# Side-chain substitutions in a nanobody against an Exiguobacterium DUF3055 domain-containing protein

Target, a DUF3055 domain-containing protein from Exiguobacterium: MESQLSPLEELYHVSETDKVRFIGMTTEQARYDFGVVFTKQFFGKVLVVSLTSGRAALLDHTDVLEADAMTRLLGIEPVDAEAVGEFLATLLPDVPSYEQAD

Starting nanobody (numbered sequentially, not by an antibody scheme): QVQLQESGGGLVQAGGSLRLSCAASGSTSSIKVMGWYRQAPGKQRELLASIGRYGATNYADSVKDRFTISRDNAKNTVYLQINSLKPEDTAVYYCNSLVSYSSSSYEQYWGQGTQVTVSS

Here is the predicted structure of the unmutated complex.
């Protein structure tokens, strides 16, 4: 069967200028280097790139406070996951306070 | 269930300093992160500083050189030292706590706010 190529269809194409923080930390077990992009495209989430593991994820407070998620999504050693997750939680913006505004 | 009570706000001259306090009560052992926010009339609430249980702190760039967050674990109290105050720092300042009871859920608790007014 011969396949026929279809033209690419662009679903979206958005540009923005964002603050990026680069953060390095160590524990007794490992070194972790992160890039944190404060994107406007995904409300309540930031893009976290582990420069050490090469993994990236969109994270909010729920994600970073779950130690298993930190290991799974960013490759953080299990023994460090709680501490690194709490550190990342200090960087996250306000969880949307729409309940408060109402 | 955490209750937060802010104090230390008031009227201050430009260039002055205040120390805001936030006393936490209730299930305080479940608090993971505490933070300070402010909201001026007509503006969005903005995060100023936060502090975690392991000593991590974070500051907004706009206040990084002038504000210091600290905690007194014995009193379950978090402080915000605000120095070199400017009229644009006039706002209601809110304390916030991020509480996790399980590995997959969290709750936020807010204080009622304390007014800071900076006169020129």
């Amino acid at each position: 069967m011969e396949s026929q190529l279809s033209p690419l269809e662009e679903l979206y194409h958005v540009s923005e200028t964002d603050k990026v923080r680069f953060i390095g930390m160590t524990t007794e077990q490992a070194r972790y280097d992160f890039g944190v992009v404060f994107t406007k495209q995904f409300f309540g989430k930031v893009l976290v790139v582990s420069l050490t593991s090469g993994r990236a994820a969109l994270l909010d407070h729920t994600d970073v406070l779950e130690a298993d998620a930190m290991t799974r999504l960013l490759g953080i050693e299990p023994v460090d996951a709680e501490a690194v997750g709490e550190f990342l939680a200090t960087l996250l913006p306000d969880v949307p306070s729409y309940e408060q505004a109402d | 269930q955490v209750q937060l009570q802010e104090s230390g706000g008031g009227l201050v001259q430009a260039g002055g300093s205040l120390r805001l306090s936030c006393a936490a009560s209730g299930s305080t052992s479940s608090i993971k992160v505490m933070g300070w926010y402010r909201q001026a009339p007509g503006k969005q609430r903005e995060l100023l500083a936060s502090i975690g249980r392991y000593g991590a702190t974070n500051y907004a760039d706009s206040v990084k050189d002038r504000f210091t967050i600290s905690r007194d674990n014995a009193k379950n109290t978090v402080y915000l030292q605000i120095n070199s105050l400017k009229p644009e720092d006039t706002a209601v300042y809110y304390c916030n706590s991020l509480v996790s009871y399980s590995s997959s859920s969290y709750e936020q608790y807010w204080g009622q706010g304390t007014q800071v007014t900076v006169s020129s």

Every structure and every effect on binding described here was computed rather than measured.

## Variant 1: Y54K

The CDR2 substitution Y54K was predicted to diminish binding sharply. Tyrosine had hydrogen-bonded to target E82 and rested against A83 and E86, whereas the lysine variant could not be placed reliably. Although lysine complements glutamate in charge, it may have lacked the broad face that this helix surface needed. The starting design remained the baseline, the best design so far.

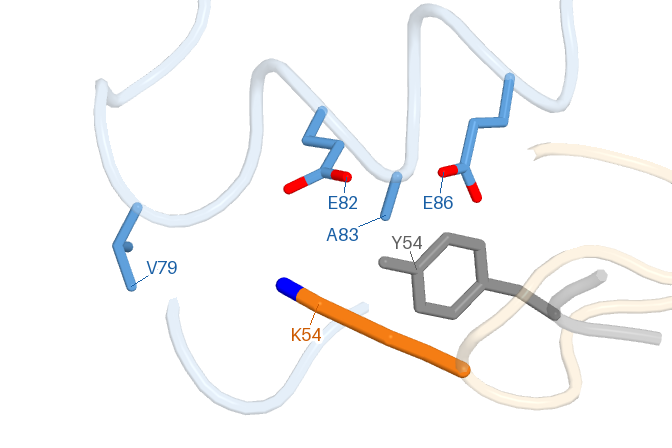
Y54K near target E82, A83 and E86, with the old side chain gray, the new one orange and target residues blue. In every panel, a dashed line is a polar contact in that particular model; a bond that most other predictions lack is treated as absent in the text.

## Variant 2: R53K, A56S and Y106R

Together, R53K and A56S in CDR2 and Y106R in CDR3 were predicted to diminish binding greatly. R53 had formed salt bridges with target E82 and E86, A56 had touched F87, and Y106 had covered H61, T62, L65 and V95. No dependable pose emerged, and the loss could not be assigned to one substitution. All were discarded.

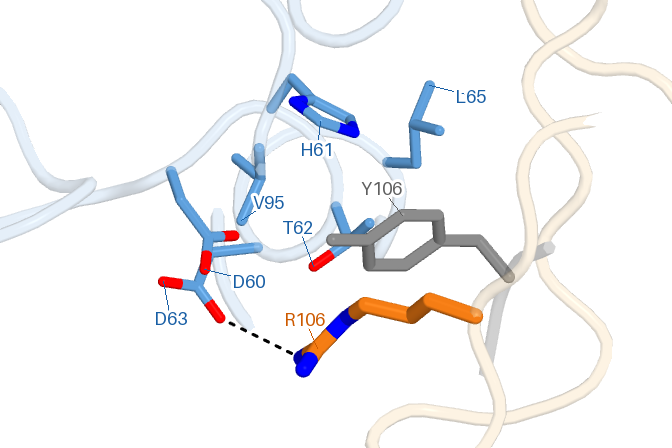
Y106R near target H61, T62, L65 and V95.

## Variant 3: N58Y

With N58Y in CDR2, predicted binding fell steeply. Asparagine had hydrogen-bonded to target R21 and the T90 backbone while lying against T90 and L91. The variant's pose was uncertain, but a bulky ring probably could not reproduce the short amide's bonding geometry. N58 was retained.

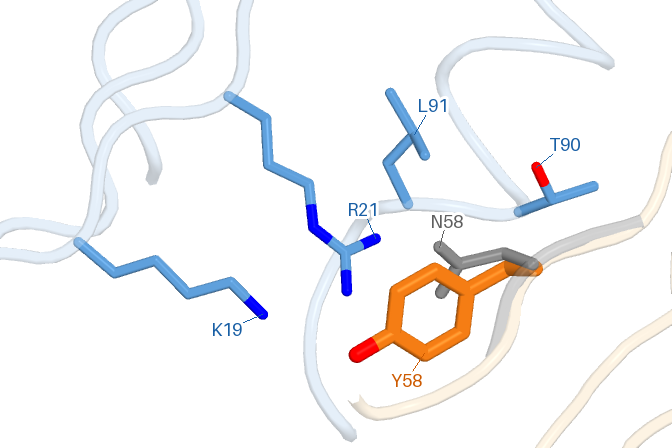
N58Y, laid onto the earlier design's pose, near target R21, T90 and L91.

## Variant 4: A56N

A56N in CDR2 was predicted to boost binding. Asparagine preserved alanine's contact with target F87 and added a hydrogen bond to T90, while binder K32 gained a salt bridge with target E86. These polar contacts may have contributed to the gain. This variant became the baseline.

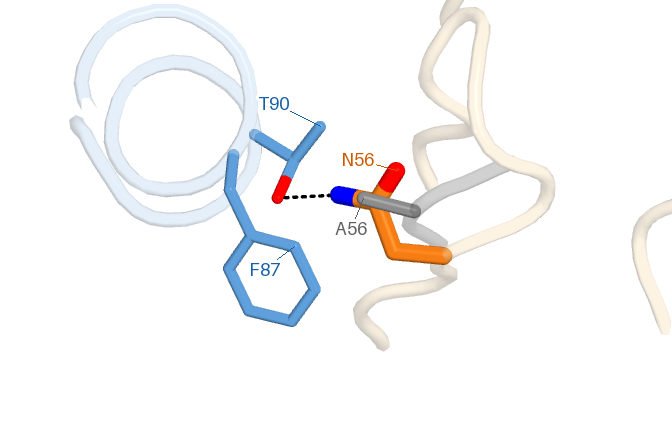
A56N beside target F87 and T90.

## Variant 5: S50R, S103A and Q108Y

Combining S50R in CDR2 with S103A and Q108Y in CDR3 boosted predicted binding. Serine 50 had hydrogen-bonded to the target's T90 backbone; arginine kept that bond, reached the L92 backbone and formed a salt bridge with D94. A103 settled against target E66, which serine had only grazed. Where Q108 had touched target D94, tyrosine lay against H61 and hydrogen-bonded to it, and its backbone bonded to target Q100.

The bonds from binder N56 to T90 and from K32 to E86 disappeared. No single substitution could be credited from this comparison, and all three entered the baseline.

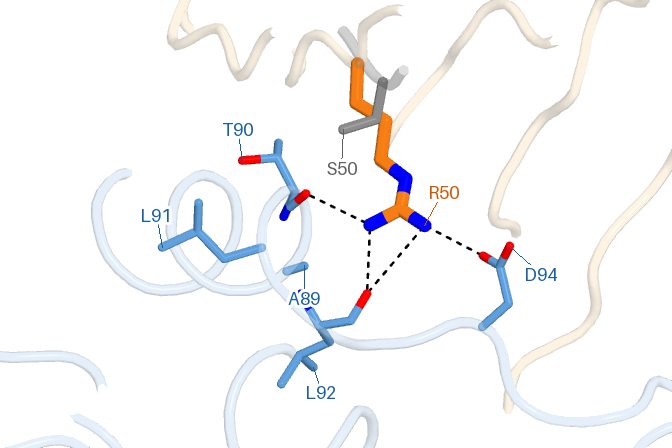
S50R near target T90, L92 and D94.

## Variant 6: R50G

Removing the side chain with R50G was predicted to diminish binding. Glycine only brushed target T90, giving up arginine's backbone hydrogen bonds and its salt bridge with D94. Binder R45 paired with D94 instead, but apparently did not compensate. R50 stayed.

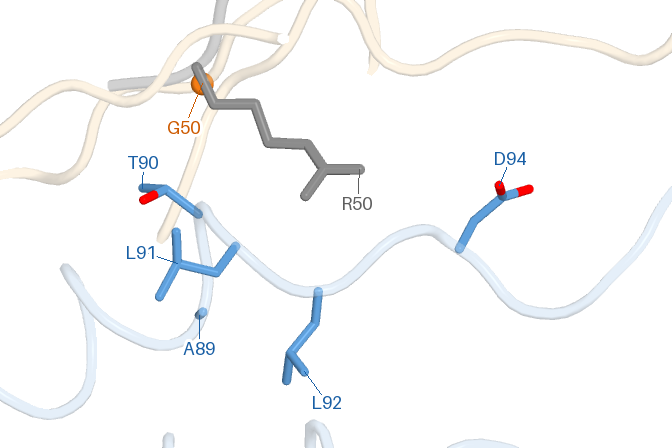
R50G near target T90, L92 and D94.

## Variant 7: Y106R

On its own, Y106R diminished predicted binding. Tyrosine had lain against target H61 and T62; arginine retained only H61, and binder Y108 stopped resting on that histidine. The ring may therefore have supported its neighbor as well as making its own contacts. The baseline was unchanged.

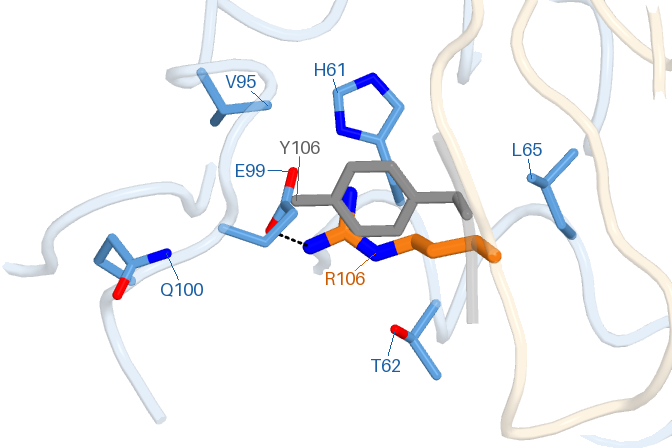
Y106R near target H61, T62 and L65.

## Variant 8: Y109M

The CDR3 substitution Y109M was predicted to boost binding. Neither residue touched the target consistently, so direct contacts did not explain the result. Binder S100 and A103 gained contact with target L65, while binder K32 lost L65 and Y106 lost T62, suggesting a rearrangement of the loop. M109 was carried forward.

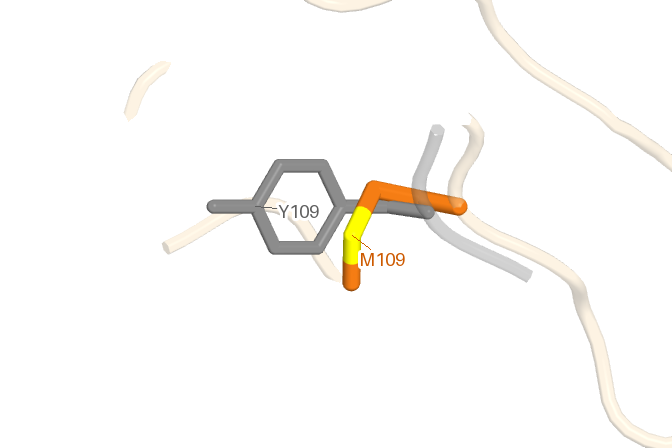
Y109M, with no target residue close enough to be drawn.

## Variant 9: N58Q

A large drop in predicted binding followed N58Q. Glutamine still touched target L91 but lost the hydrogen bonds to R21 and the T90 backbone, and binder R53 lost some of its hold on target E86. The amide was the same, only one methylene farther out, which suggested that reach mattered as much as chemistry. N58 was kept.

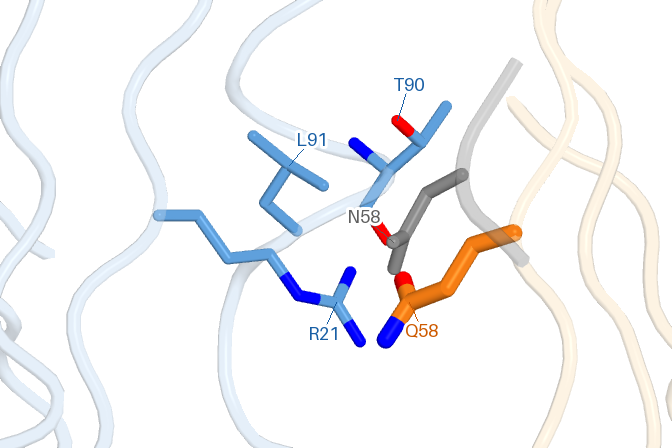
N58Q near target R21, T90 and L91.

## Variant 10: Y108Q

Reverting to glutamine with Y108Q was predicted to diminish binding. Tyrosine had hydrogen-bonded to target H61 and spanned H61, D94 and V95, whereas glutamine merely skimmed D94 and V95. Binder A103 and Y106 also lost target L65. This reversion isolated Y108 as a useful part of variant 5, and it stayed in the baseline.

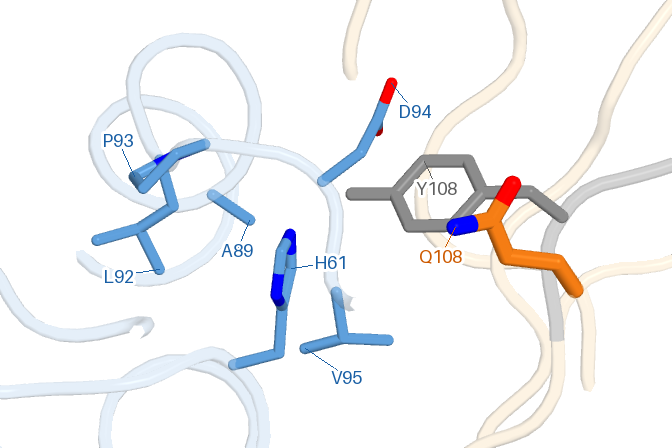
Y108Q near target H61, D94 and V95.

## Variant 11: Y106R

In the baseline containing M109, Y106R was predicted to diminish binding severely. Tyrosine now reached target H61, L65, V95, P96 and S97, but arginine touched only T62. The pose shifted, and the distant bond from binder Y54 to target E82 was lost. The penalty exceeded that in variant 7, plausibly because the ring had more contacts to lose. Y106 remained.

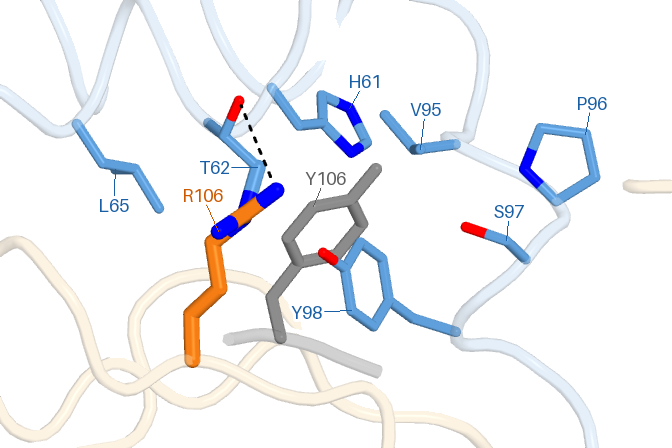
Y106R near target H61, T62, L65, V95, P96 and S97.

## Variant 12: R50L

R50L greatly diminished predicted binding. Leucine touched target T90, but its hydrocarbon side chain could not replace arginine's hydrogen bonds to the T90 and L92 backbone. The nanobody shifted, separating its R53 and Y54 from their polar interactions with target E82. Leucine fared worse than glycine had on an earlier baseline, perhaps because nonpolar bulk obstructed a polar site. It was discarded.

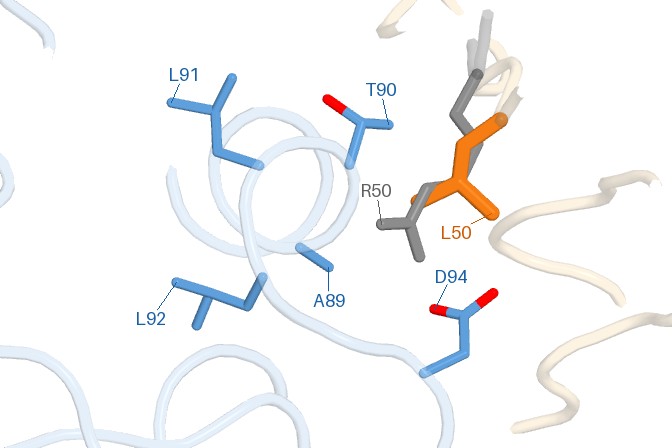
R50L near target T90, L92 and D94.

## Variant 13: S104Y

S104Y in CDR3 was predicted to diminish binding. Serine had made only glancing contact with target T62 and S97. Tyrosine leaned on T62, but adjacent binder A103 lost target L65, so the added contact may have come at the expense of the loop's fit. S104 was retained.

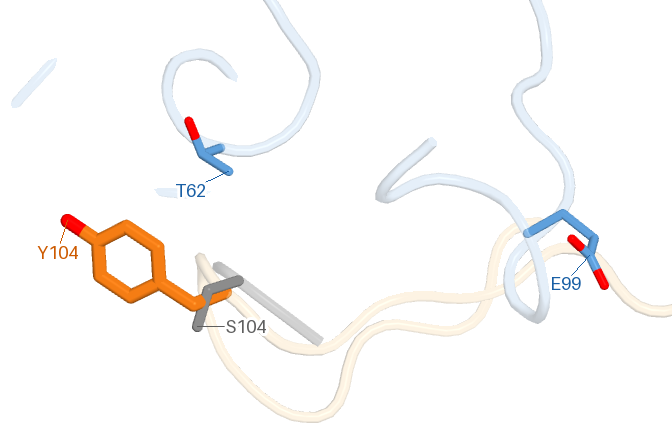
S104Y near target T62 and E99.

## Variant 14: Y108N

Predicted binding was much diminished by Y108N. Asparagine had no persistent target contact and was probably too short to bridge target H61 and the D94–V95 loop as tyrosine had. Binder S100 and A103 also lost target L65, although binder K32 and L98 gained it. The baseline stood.

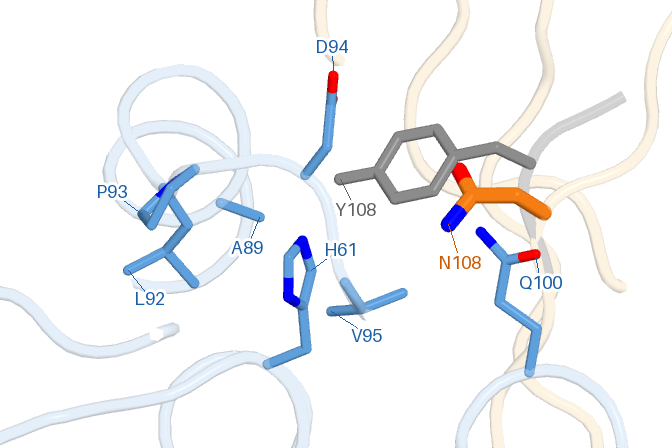
Y108N near target H61, D94 and V95.

## Variant 15: Y54E

Y54E was predicted to diminish binding drastically. Tyrosine had covered target E82, A83 and E86 and hydrogen-bonded to E82; with glutamate, no trustworthy pose was obtained. Charge repulsion was plausible, but lysine had also fared badly, making loss of the ring the likelier common cause. Y54 stayed.

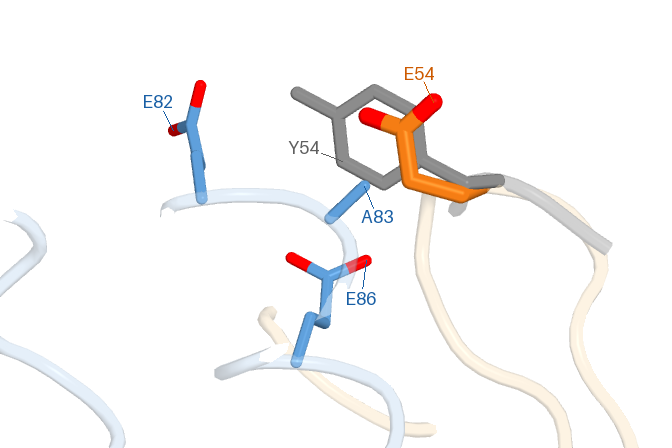
Y54E, laid onto the earlier design's pose, near target E82, A83 and E86.

## Variant 16: Y108I

With Y108I, predicted binding diminished substantially. Isoleucine lost tyrosine's contacts with target H61 and V95 and scarcely reached D94, while binder S100 and A103 again lost target L65. Hydrophobicity alone seemed insufficient: like glutamine and asparagine, isoleucine lacked the long, flat shape of tyrosine. It was not adopted.

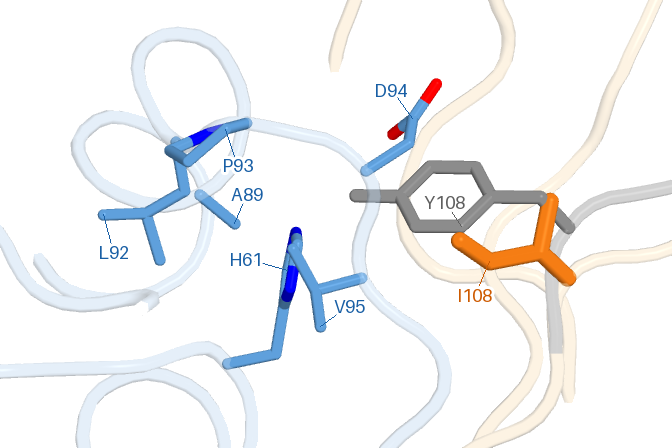
Y108I near target H61, D94 and V95.

## Variant 17: N56G

N56G was predicted to boost binding. Asparagine, no longer bonded to target T90, had rested against F87, whereas glycine only grazed these residues. The contacts did not explain the gain. Since both asparagine and glycine had improved on their predecessors, and both adopt backbone angles unfavorable for alanine, the CDR2 turn may have been responsible. G56 joined the baseline.

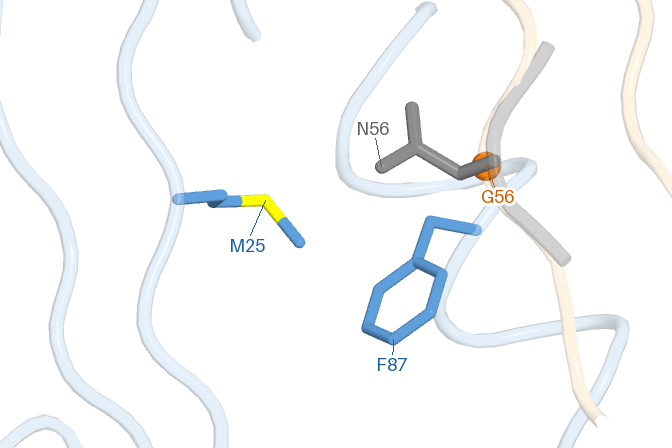
N56G near target M25 and F87.

## Variant 18: Y106R

Introduced alongside G56, Y106R was predicted to diminish binding sharply. Tyrosine had hydrogen-bonded to target H61 and the V95 backbone while contacting H61, L65, P96 and S97. Arginine hardly engaged H61 and T62, and binder S100 and A103 lost target L65. A flexible, charged chain appeared poorly suited to this partly nonpolar patch, and Y106 was kept.

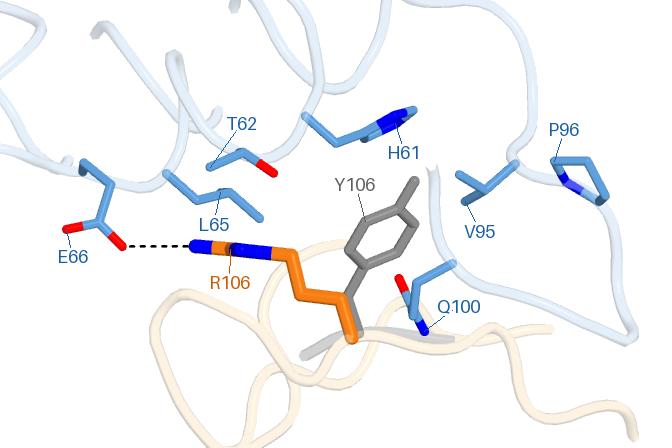
Y106R near target H61, T62, L65, V95 and P96.

## Variant 19: Y54F

Y54F left predicted binding essentially unchanged. Phenylalanine lacked the hydroxyl that had bonded to target E82, yet it still covered E82, A83 and E86. Together with the lysine and glutamate variants, this suggested that the ring mattered more than the hydrogen bond. The baseline kept Y54.

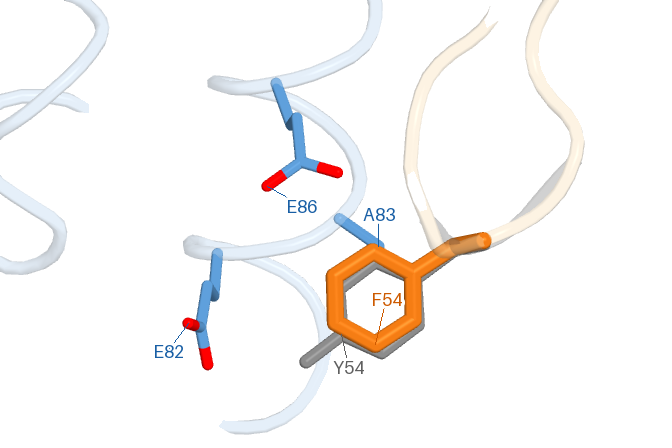
Y54F beside target E82, A83 and E86.

## The resulting design

The best design was variant 17, which differed from the start by S50R, A56G, S103A, Q108Y and Y109M. Its predicted binding was far stronger, and its interface was modelled with confidence.

Final nanobody: QVQLQESGGGLVQAGGSLRLSCAASGSTSSIKVMGWYRQAPGKQRELLARIGRYGGTNYADSVKDRFTISRDNAKNTVYLQINSLKPEDTAVYYCNSLVSYSASSYEYMWGQGTQVTVSS

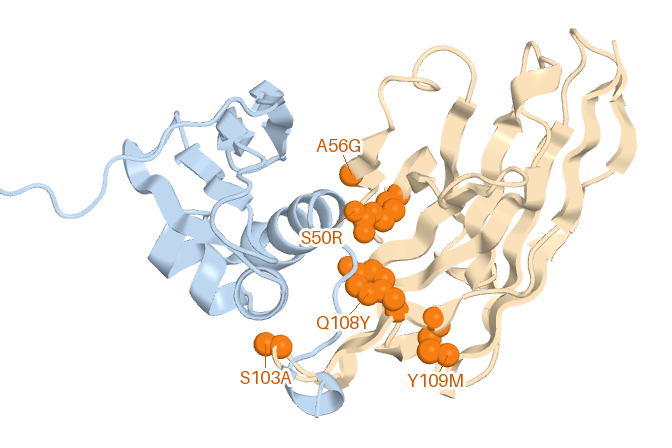
The final complex, with the target pale blue, the binder pale orange and side chains that differ from the start shown as orange spheres.

## What the predictions favored for this target

In CDR2, the predictions favored an aromatic ring at 54, either tyrosine or phenylalanine, over target E82, A83 and E86. They favored arginine at 50 to bond with the target's T90 and L92 backbone, the short amide of asparagine at 58 between R21 and T90, and glycine at 56. Binder R53 paired with target E82 and E86, and binder D61 with target K19 and R21, although neither was tested alone.

In CDR3, tyrosines at 106 and 108 were preferred for bridging target H61 and the D94–S97 loop. Small residues at binder positions 100 and 103 lay against target L65, and loss of those contacts often accompanied weaker predicted binding. Methionine was favored over tyrosine at 109, probably indirectly.

The predictions argued against charged replacements for the rings at 54 and 106, smaller nonaromatic residues at 108, longer side chains at 58, glycine or leucine at 50, and a bulky ring at 104. Across these sites, shape and reach appeared to matter more than matching charge or adding hydrophobic bulk.